# Fitting an antibody to a tick BACK domain

Our target was a BACK domain-containing protein from the hard ticks, Ixodidae. Its binding site was a largely helical, hydrophobic patch, bordered by charged residues and the N-terminal loop.

Target sequence: MHGVLVENVAMLYAAAIKFEAKDLEEFCFRFAMNHLTAVVQTDAFHKLEESAVKSFITKAAVYGAFKY

Starting antibody Fv: VH: EVQLLESGGGLVQPGGSLRLSCAASGFTFSYYPMSWVRQAPGKGLEWVSAISGSRGSTYYADSVKGRFTISRDNSKNTLYLQMNSLRAEDTAVYYCAKTLFPFGYWGQGTLVTVSS VL: DIQMTQSPSSLSASVGDRVTITCRASQSISFYLNWYQQKPGKAPKLLIYAFDFLLSGVPSRFSGSGSGTDFTLTISSLQPEDFATYYCQQIESRHSFTFGQGTKVEIK

In silico complex, binder last:
């Protein structure tokens, strides 16, 4: 996706939720899962509102990120 | 490579109607919310309306609610603004804009003049 | 609606000066703040998104800072091509995306 980067994807995910951009939300989520360790360490991730973090973690659990 | 091309502006009398179009290319149009922003001569920027991706929710500034309708055709990569009951204060350059980051792309604008 | 108030409305500065423009929101907008540059007869151009992320291709003399309701655009060393009007915009409210009234920067 043009312009989606490890450094900004967390903010774009939160914005996609806020603006009901479902296809973009799903793309950003899958992109983040493919780069998870790097994404959770970004300034963008640390700026997320609590609700966006909760949404992200909940989706990651369904995706299977926390199998243990 | 991203392009936004507005059209449909012109001179119209108060109470008249115009339909603006914005042809988009160079990105996955259906993924992104889109906006119309206007600028009256010598004035600042004013957000007018926004629409989300596919089957999108629509939002309007109070100054245009009930008179303007935003829509999109994702199969044609085109954004629309139907403007009815036009008033002199609607006179402005109208920009099609992709408002979500990380893209800062705006069209060239199309002039709408509402004058008796 | 979230009201955005910019200051100053205009300023004059010399090439090489540090210039600061402030933007105040009527309520917290988290990180949902953009800065735009507009030159006469041209469409606005995004400089900074998420209040402090510099868009690729924008000169590093531009920077953003702030928190919650108070945000600043800084030009560390003003250049002749920076003569323009600058706008902040909030995108926190999905019901409206309001702009500040603009700051005109004039080069002495």
């Amino acid at each position: 996706m043009h312009g989606v980067l490890v450094e900004n994807v967390a903010m774009l995910y939160a914005a996609a939720i806020k603006f009901e951009a479902k296809d973009l939300e799903e793309f950003c989520f899958r992109f983040a899962m493919n780069h998870l360790t790097a994404v959770v360490q970004t300034d963008a991730f640390h700026k997320l509102e609590e609700s966006a973090v909760k949404s992200f973690i909940t989706k990651a659990a369904v995706y299977g990120a926390f199998k243990y | 490579e991203v392009q936004l091309l507005e059209s449909g502006g012109g001179l119209v009398q108060p109470g008249g109607s115009l339909r603006l179009s914005c042809a988009a290319s160079g990105f996955t149009f259906s993924y992104y919310p889109m906006s119309w922003v206007r600028q009256a001569p010598g004035k600042g920027l004013e957000w007018v309306s926004a629409i989300s991706g596919s089957r999108g929710s629509t939002y309007y500034a109070d100054s245009v609610k009930g008179r303007f309708t935003i829509s999109r055709d994702n199969s044609k990569n085109t954004l629309y603004l139907q403007m009815n009951s036009l008033r002199a204060e609607d006179t402005a350059v109208y920009y099609c804009a992709k408002t979500l980051f990380p893209f800062g792309y705006w069209g060239q604008g199309t002039l709408v003049t509402v004058s008796s | 609606d979230i009201q955005m108030t910019q200051s100053p409305s205009s300023l004059s500065a010399s090439v090489g000066d540090r210039v600061t423009i402030t933007c105040r929101a009527s309520q917290s907008i988290s990180f949902y703040l953009n800065w735009y540059q507009q030159k006469p007869g041209k469409a606005p151009k995004l400089l900074i998104y998420a209040f402090d992320f510099l868009l690729s291709g924008v000169p590093s003399r531009f920077s953003g800072s702030g928190s919650g309701t108070d945000f600043t655009l800084t030009i560390s060393s003003l250049q002749p091509e920076d003569f323009a009007t600058y706008y902040c915009q909030q995108i926190e409210s999905r019901h409206s995306f309001t702009f500040g009234q603009g700051t005109k920067v004039e080069i002495k």

HC and LC mark the antibody's heavy and light chains, each numbered sequentially, and residues without a chain label belong to the target. All structures and binding effects here were computed, and only experiments could confirm them.

## 1. Heavy-chain CDR1

We began with HC Y31->D, which seemed to hurt predicted binding. The tyrosine had rested against M1, D23 and L24, and the variant could not be placed reliably. Plausibly, it suffered from losing a broad ring and bringing a negative charge toward D23.

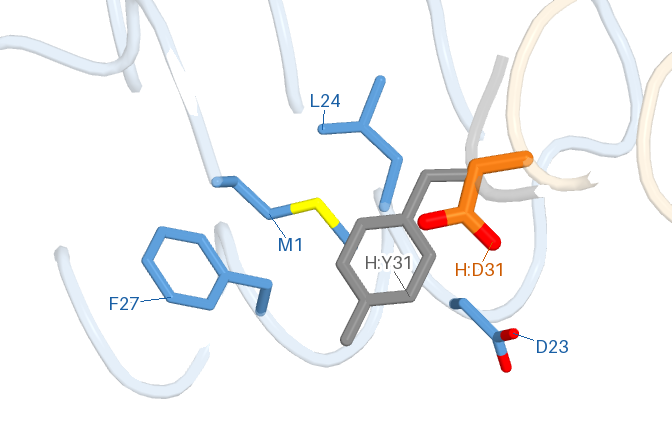
HC Y31->D is shown with M1, D23, L24 and F27, the old side chain in gray, the new in orange and the target residues in blue. Dashes in these pictures mark polar contacts in a single prediction; the text goes by what most predictions agree on, which may be fewer bonds.

## 2. Around the rim

HC Y31->D + LC F53->T + LC E92->S + LC R94->S rendered the antibody a far weaker predicted binder. Beyond repeating the previous mutation, this removed a ring from M11 and A44, along with the salt-bridge partners of K18 and E20. No trustworthy structure emerged to show which loss mattered.

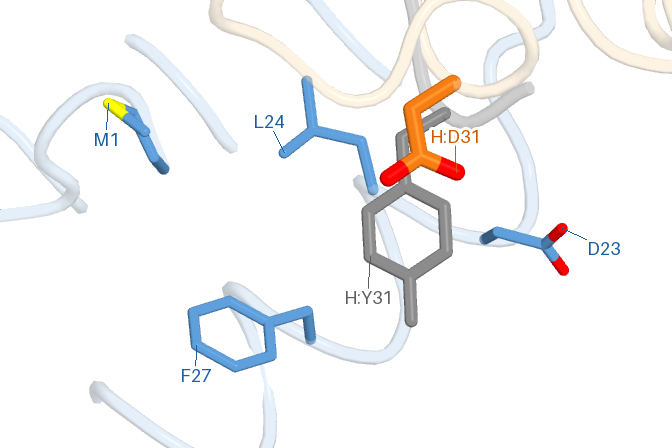
HC Y31->D appears beside target M1, D23, L24 and F27.

## 3. A serine in light-chain CDR3

The LC S93->D variant bound about equally well, according to the prediction. Serine had only grazed F19, and aspartate found no lasting partner, so this position apparently contributed little. We kept the starting design.

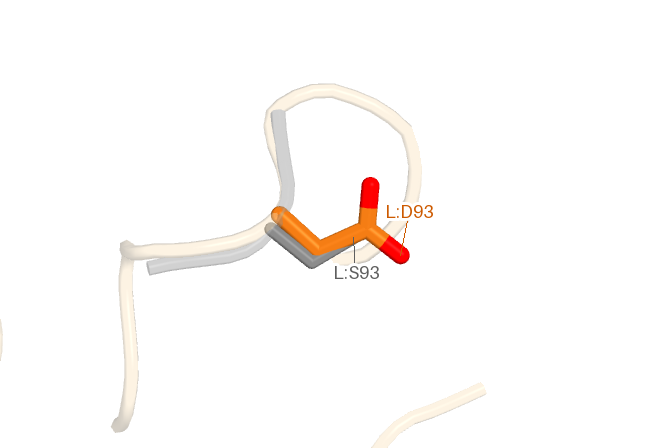
LC S93->D is shown with no target residue near enough to draw.

## 4. Polar groups on both chains

The HC Y32->H + LC S30->D + LC A50->S + LC F97->Y variant was expected to bind far less strongly. In order, the original residues had met M1 and L24, skimmed E49, touched M11 and leaned on F19. The new arrangement was uncertain, but polar groups facing hydrophobic surface, or an acid near E49, could have been costly.

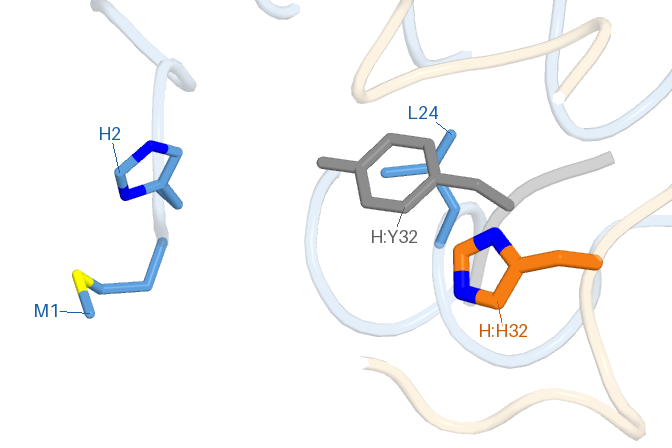
HC Y32->H is drawn with target M1, H2 and L24.

## 5. Light-chain rings and a heavy-chain serine

Applied to the running best, HC S57->T + LC F31->L + LC Y32->T + LC Y49->T strongly disfavored modelled binding. HC S57 and LC Y49 had hydrogen-bonded to E20 and N8, respectively. LC F31 had covered M11 and K47, and LC Y32 had covered A15 and K18. Smaller side chains perhaps left gaps, though there was no dependable geometry to check.

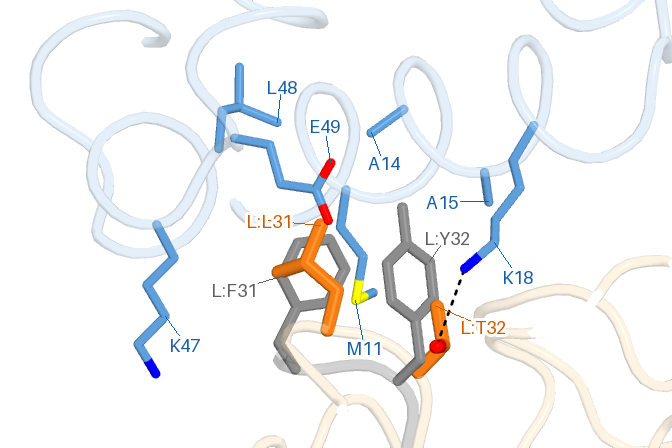
LC F31->L + LC Y32->T appear among target M11, A15, K18 and K47.

## 6. Heavy-chain CDR1 and CDR3

HC Y31->F + HC Y32->F + HC L100->R + HC F103->H seemed to hurt predicted binding badly. The aromatic residues had lined the target's N-terminal region, while HC L100 lay against F19. Burying arginine's charge there was one possible cause, but the complex was too uncertain to tell.

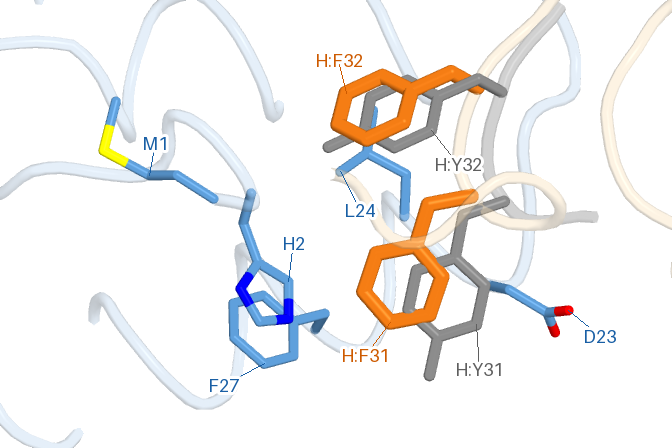
HC Y31->F + HC Y32->F are shown near target M1, H2, D23, L24 and F27.

## 7. A phenylalanine in light-chain CDR3

LC F97->M rendered the antibody more potent in predicted binding. Methionine touched F19, just as the ring had, while LC F53 gained packing against K47 and LC R94 against E20. A flexible hydrophobic side chain may have let the surfaces settle together. This became the running best.

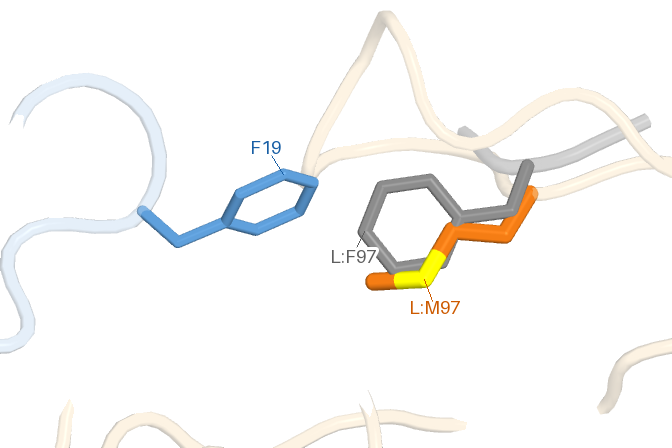
LC F97->M is shown beside target F19.

## 8. A serine in light-chain CDR1

The LC S30->R variant bound about equally well, by the computed estimate. Serine had scarcely reached E49. Arginine lay against it but also approached the positive K18, so gain and repulsion may have cancelled. The running best was unchanged.

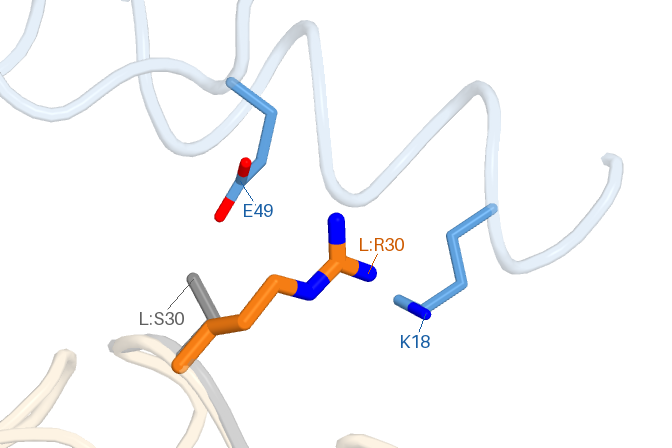
LC S30->R is drawn with target K18 and E49.

## 9. Loops on both chains

The HC Y32->T + HC R55->Y + LC Y32->P + LC R94->K variant was predicted to bind much less strongly. The replaced tyrosines' contacts with L24, A15 and K18 disappeared. Lysine still touched F19 but lacked arginine's salt bridge to E20 and hydrogen bond to the K18 backbone. The antibody shifted, and new contacts with E20, including packing by HC Y55, evidently did not compensate.

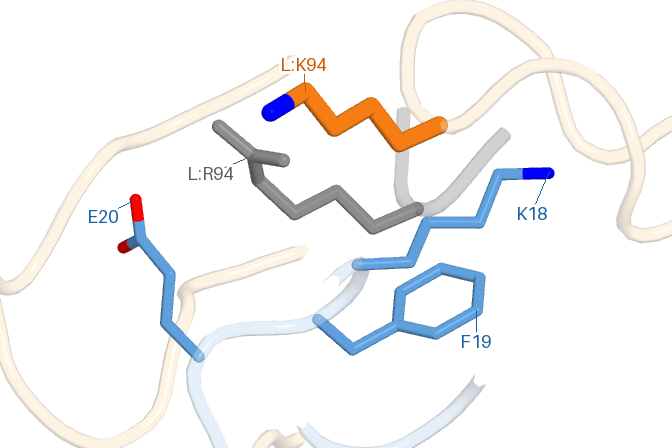
LC R94->K appears with target K18, F19 and E20.

## 10. Hydrophobic substitutions

Applied to the running best, HC Y59->F + HC L100->F + HC P102->F + LC Y49->L heavily disfavored computed binding. HC Y59 had only brushed E20, but HC L100 had fitted against A15 and F19, and HC P102 against G3 and L12. Rings may have crowded those spaces, and leucine could not reproduce the hydrogen bond from LC Y49 to N8. Without a reliable structure, this explanation remained tentative.

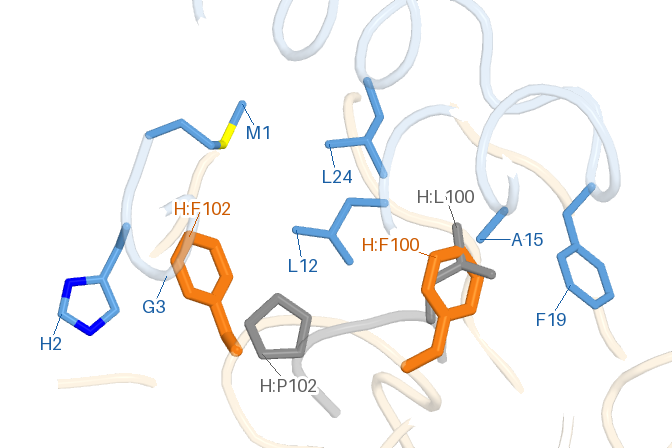
HC L100->F + HC P102->F are shown among target G3, L12, A15 and F19.

## 11. Heavy-chain CDR3

HC F103->E seemed to help predicted binding. In the running best, the phenylalanine no longer held a steady contact, whereas glutamate settled against H2. HC G26 gained a backbone hydrogen bond to H2, and HC L100 and HC F101 gained packing on L12. A polar side chain perhaps suited this histidine edge better than an idle ring. We carried it forward alongside LC F97->M.

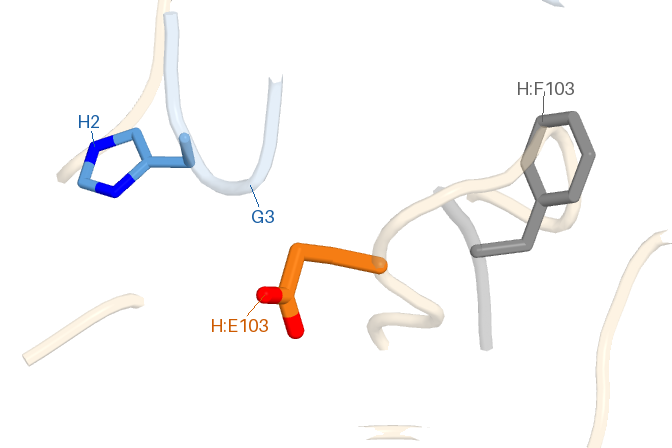
HC F103->E is drawn beside target H2 and G3.

## 12. A phenylalanine in light-chain CDR1

LC F31->L rendered the antibody less potent in modelled binding. Leucine still touched M11 and K47, and the heavy chain even gained contacts, although LC Y49 lost its hydrogen bond to N8. The contacts did not fully explain the result, but a flat ring may have fitted better. The phenylalanine stayed.

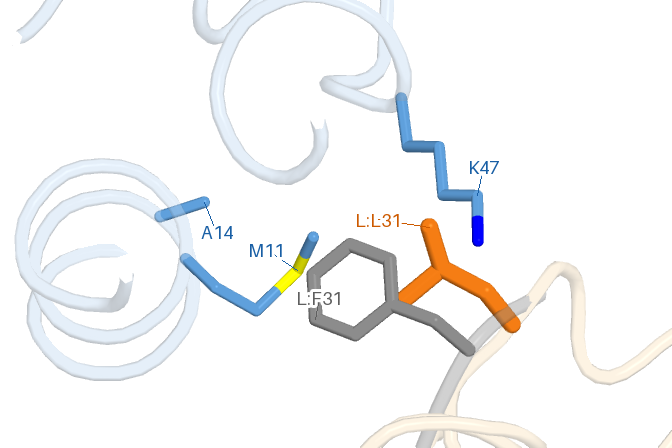
LC F31->L appears with target M11, A14 and K47.

## 13. Heavy-chain CDR1 in a new background

The HC Y31->D variant of the running best bound far worse, according to the prediction. Tyrosine had spread across D23, L24 and F27. Aspartate touched M1 instead and sat near the negative D23, supporting our earlier suspicion of lost packing combined with repulsion.

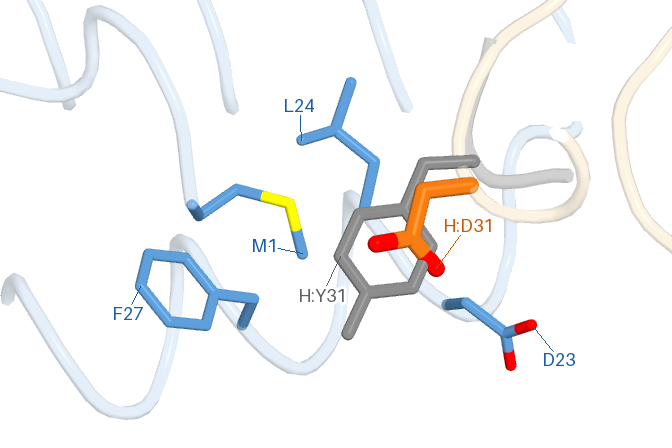
HC Y31->D is shown against target M1, D23, L24 and F27.

## 14. The edges of the interface

The HC G26->V + LC S30->R + LC L55->H + LC E92->Y variant was expected to bind more strongly, and it became the running best. Where serine had hardly touched E49, LC R30 formed a salt bridge with it and hydrogen-bonded to the backbone of K47 and L48. LC Y92 traded a salt bridge with K18 for packing and kept the backbone hydrogen bond. HC V26 lost glycine's bond to H2, and LC position 55 made no lasting contact before or after.

Why had the same arginine made no difference in step 8? Its altered surroundings may now have allowed a better orientation, but no single mutation could be given the credit.

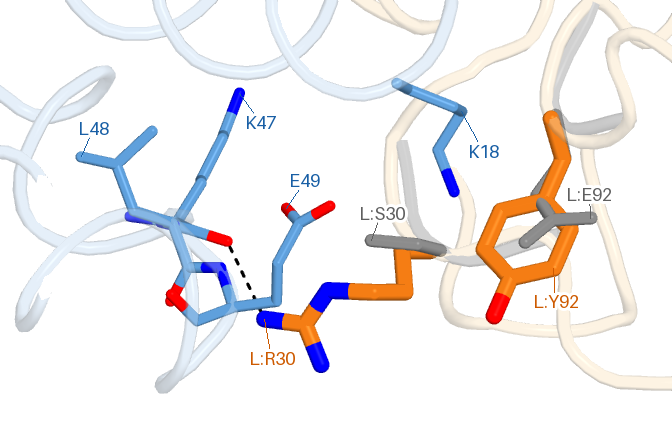
LC S30->R + LC E92->Y are drawn with target K18, K47, L48 and E49.

## 15. A threonine in heavy-chain CDR1

Applied to the running best, HC T28->N was neutral for predicted binding. Asparagine made fuller contact with M1 than threonine had, but touching the chain's tip apparently added little. We kept the threonine.

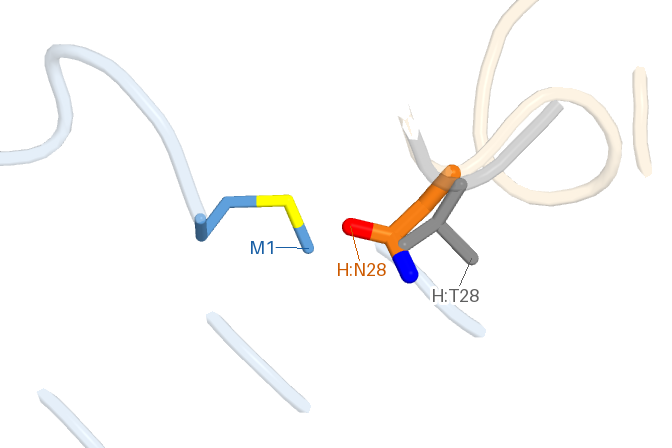
HC T28->N appears next to target M1.

## 16. Around the target's M11 and K47

HC F101->V + LC F31->K + LC D52->Y + LC I91->L seemed to hurt computed binding severely. Valine barely reached M11 and L12, and lysine only skimmed M11 and K47, all of which the rings had covered. LC Y52 lay against D43 and K47 but gave up the salt bridge to K47, while LC position 91 remained marginal. Lost packing and lost charge pairing plausibly both contributed.

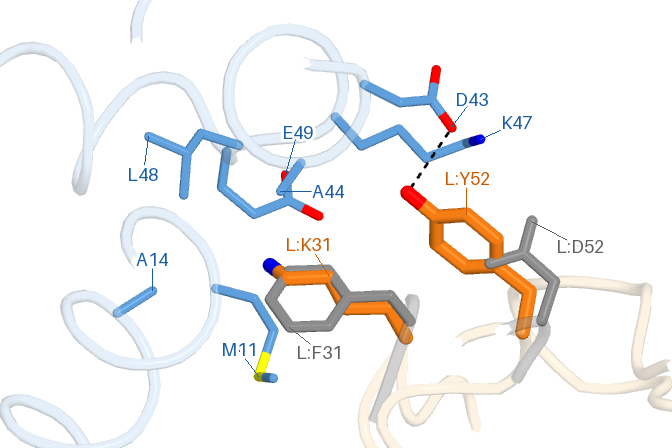
LC F31->K + LC D52->Y are shown among target M11, D43, K47 and L48.

## What this target wants from a binder

The best design overall came from step 14, with far better predicted binding than the start and a confidently modelled interface. It carried HC G26->V + HC F103->E + LC S30->R + LC L55->H + LC E92->Y + LC F97->M.

Final sequence: VH: EVQLLESGGGLVQPGGSLRLSCAASVFTFSYYPMSWVRQAPGKGLEWVSAISGSRGSTYYADSVKGRFTISRDNSKNTLYLQMNSLRAEDTAVYYCAKTLFPEGYWGQGTLVTVSS VL: DIQMTQSPSSLSASVGDRVTITCRASQSIRFYLNWYQQKPGKAPKLLIYAFDFLHSGVPSRFSGSGSGTDFTLTISSLQPEDFATYYCQQIYSRHSMTFGQGTKVEIK

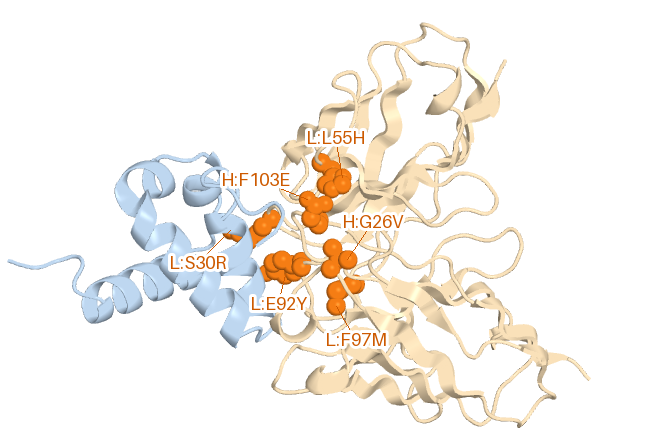
The whole final complex is shown with the target in pale blue, the antibody in pale orange and the side chains that differ from the start as orange spheres.

At the centre, the predictions favored well-fitted hydrophobic side chains: HC L100 and HC F101 over M11, L12, A15 and F19, with a flexible LC M97 beside F19. Single mutations supported aromatic rings at HC Y31 and LC F31. The case for HC L100, HC F101, HC Y32 and LC Y32 rested on contacts and combined mutations.

Around the rim, the predictions favored polar partners, most clearly HC E103 beside H2. The preferred design also paired LC R30 with E49, LC D52 with K47 and LC R94 with E20, while LC Y49 hydrogen-bonded to N8 and LC Y92 lay against K18.

The clearest thing to avoid was aspartate at HC position 31, facing D23. More tentatively, the predictions argued against shrinking well-packed rings, adding bulk or charge at the hydrophobic centre, and giving up the salt bridges to E20 and K47.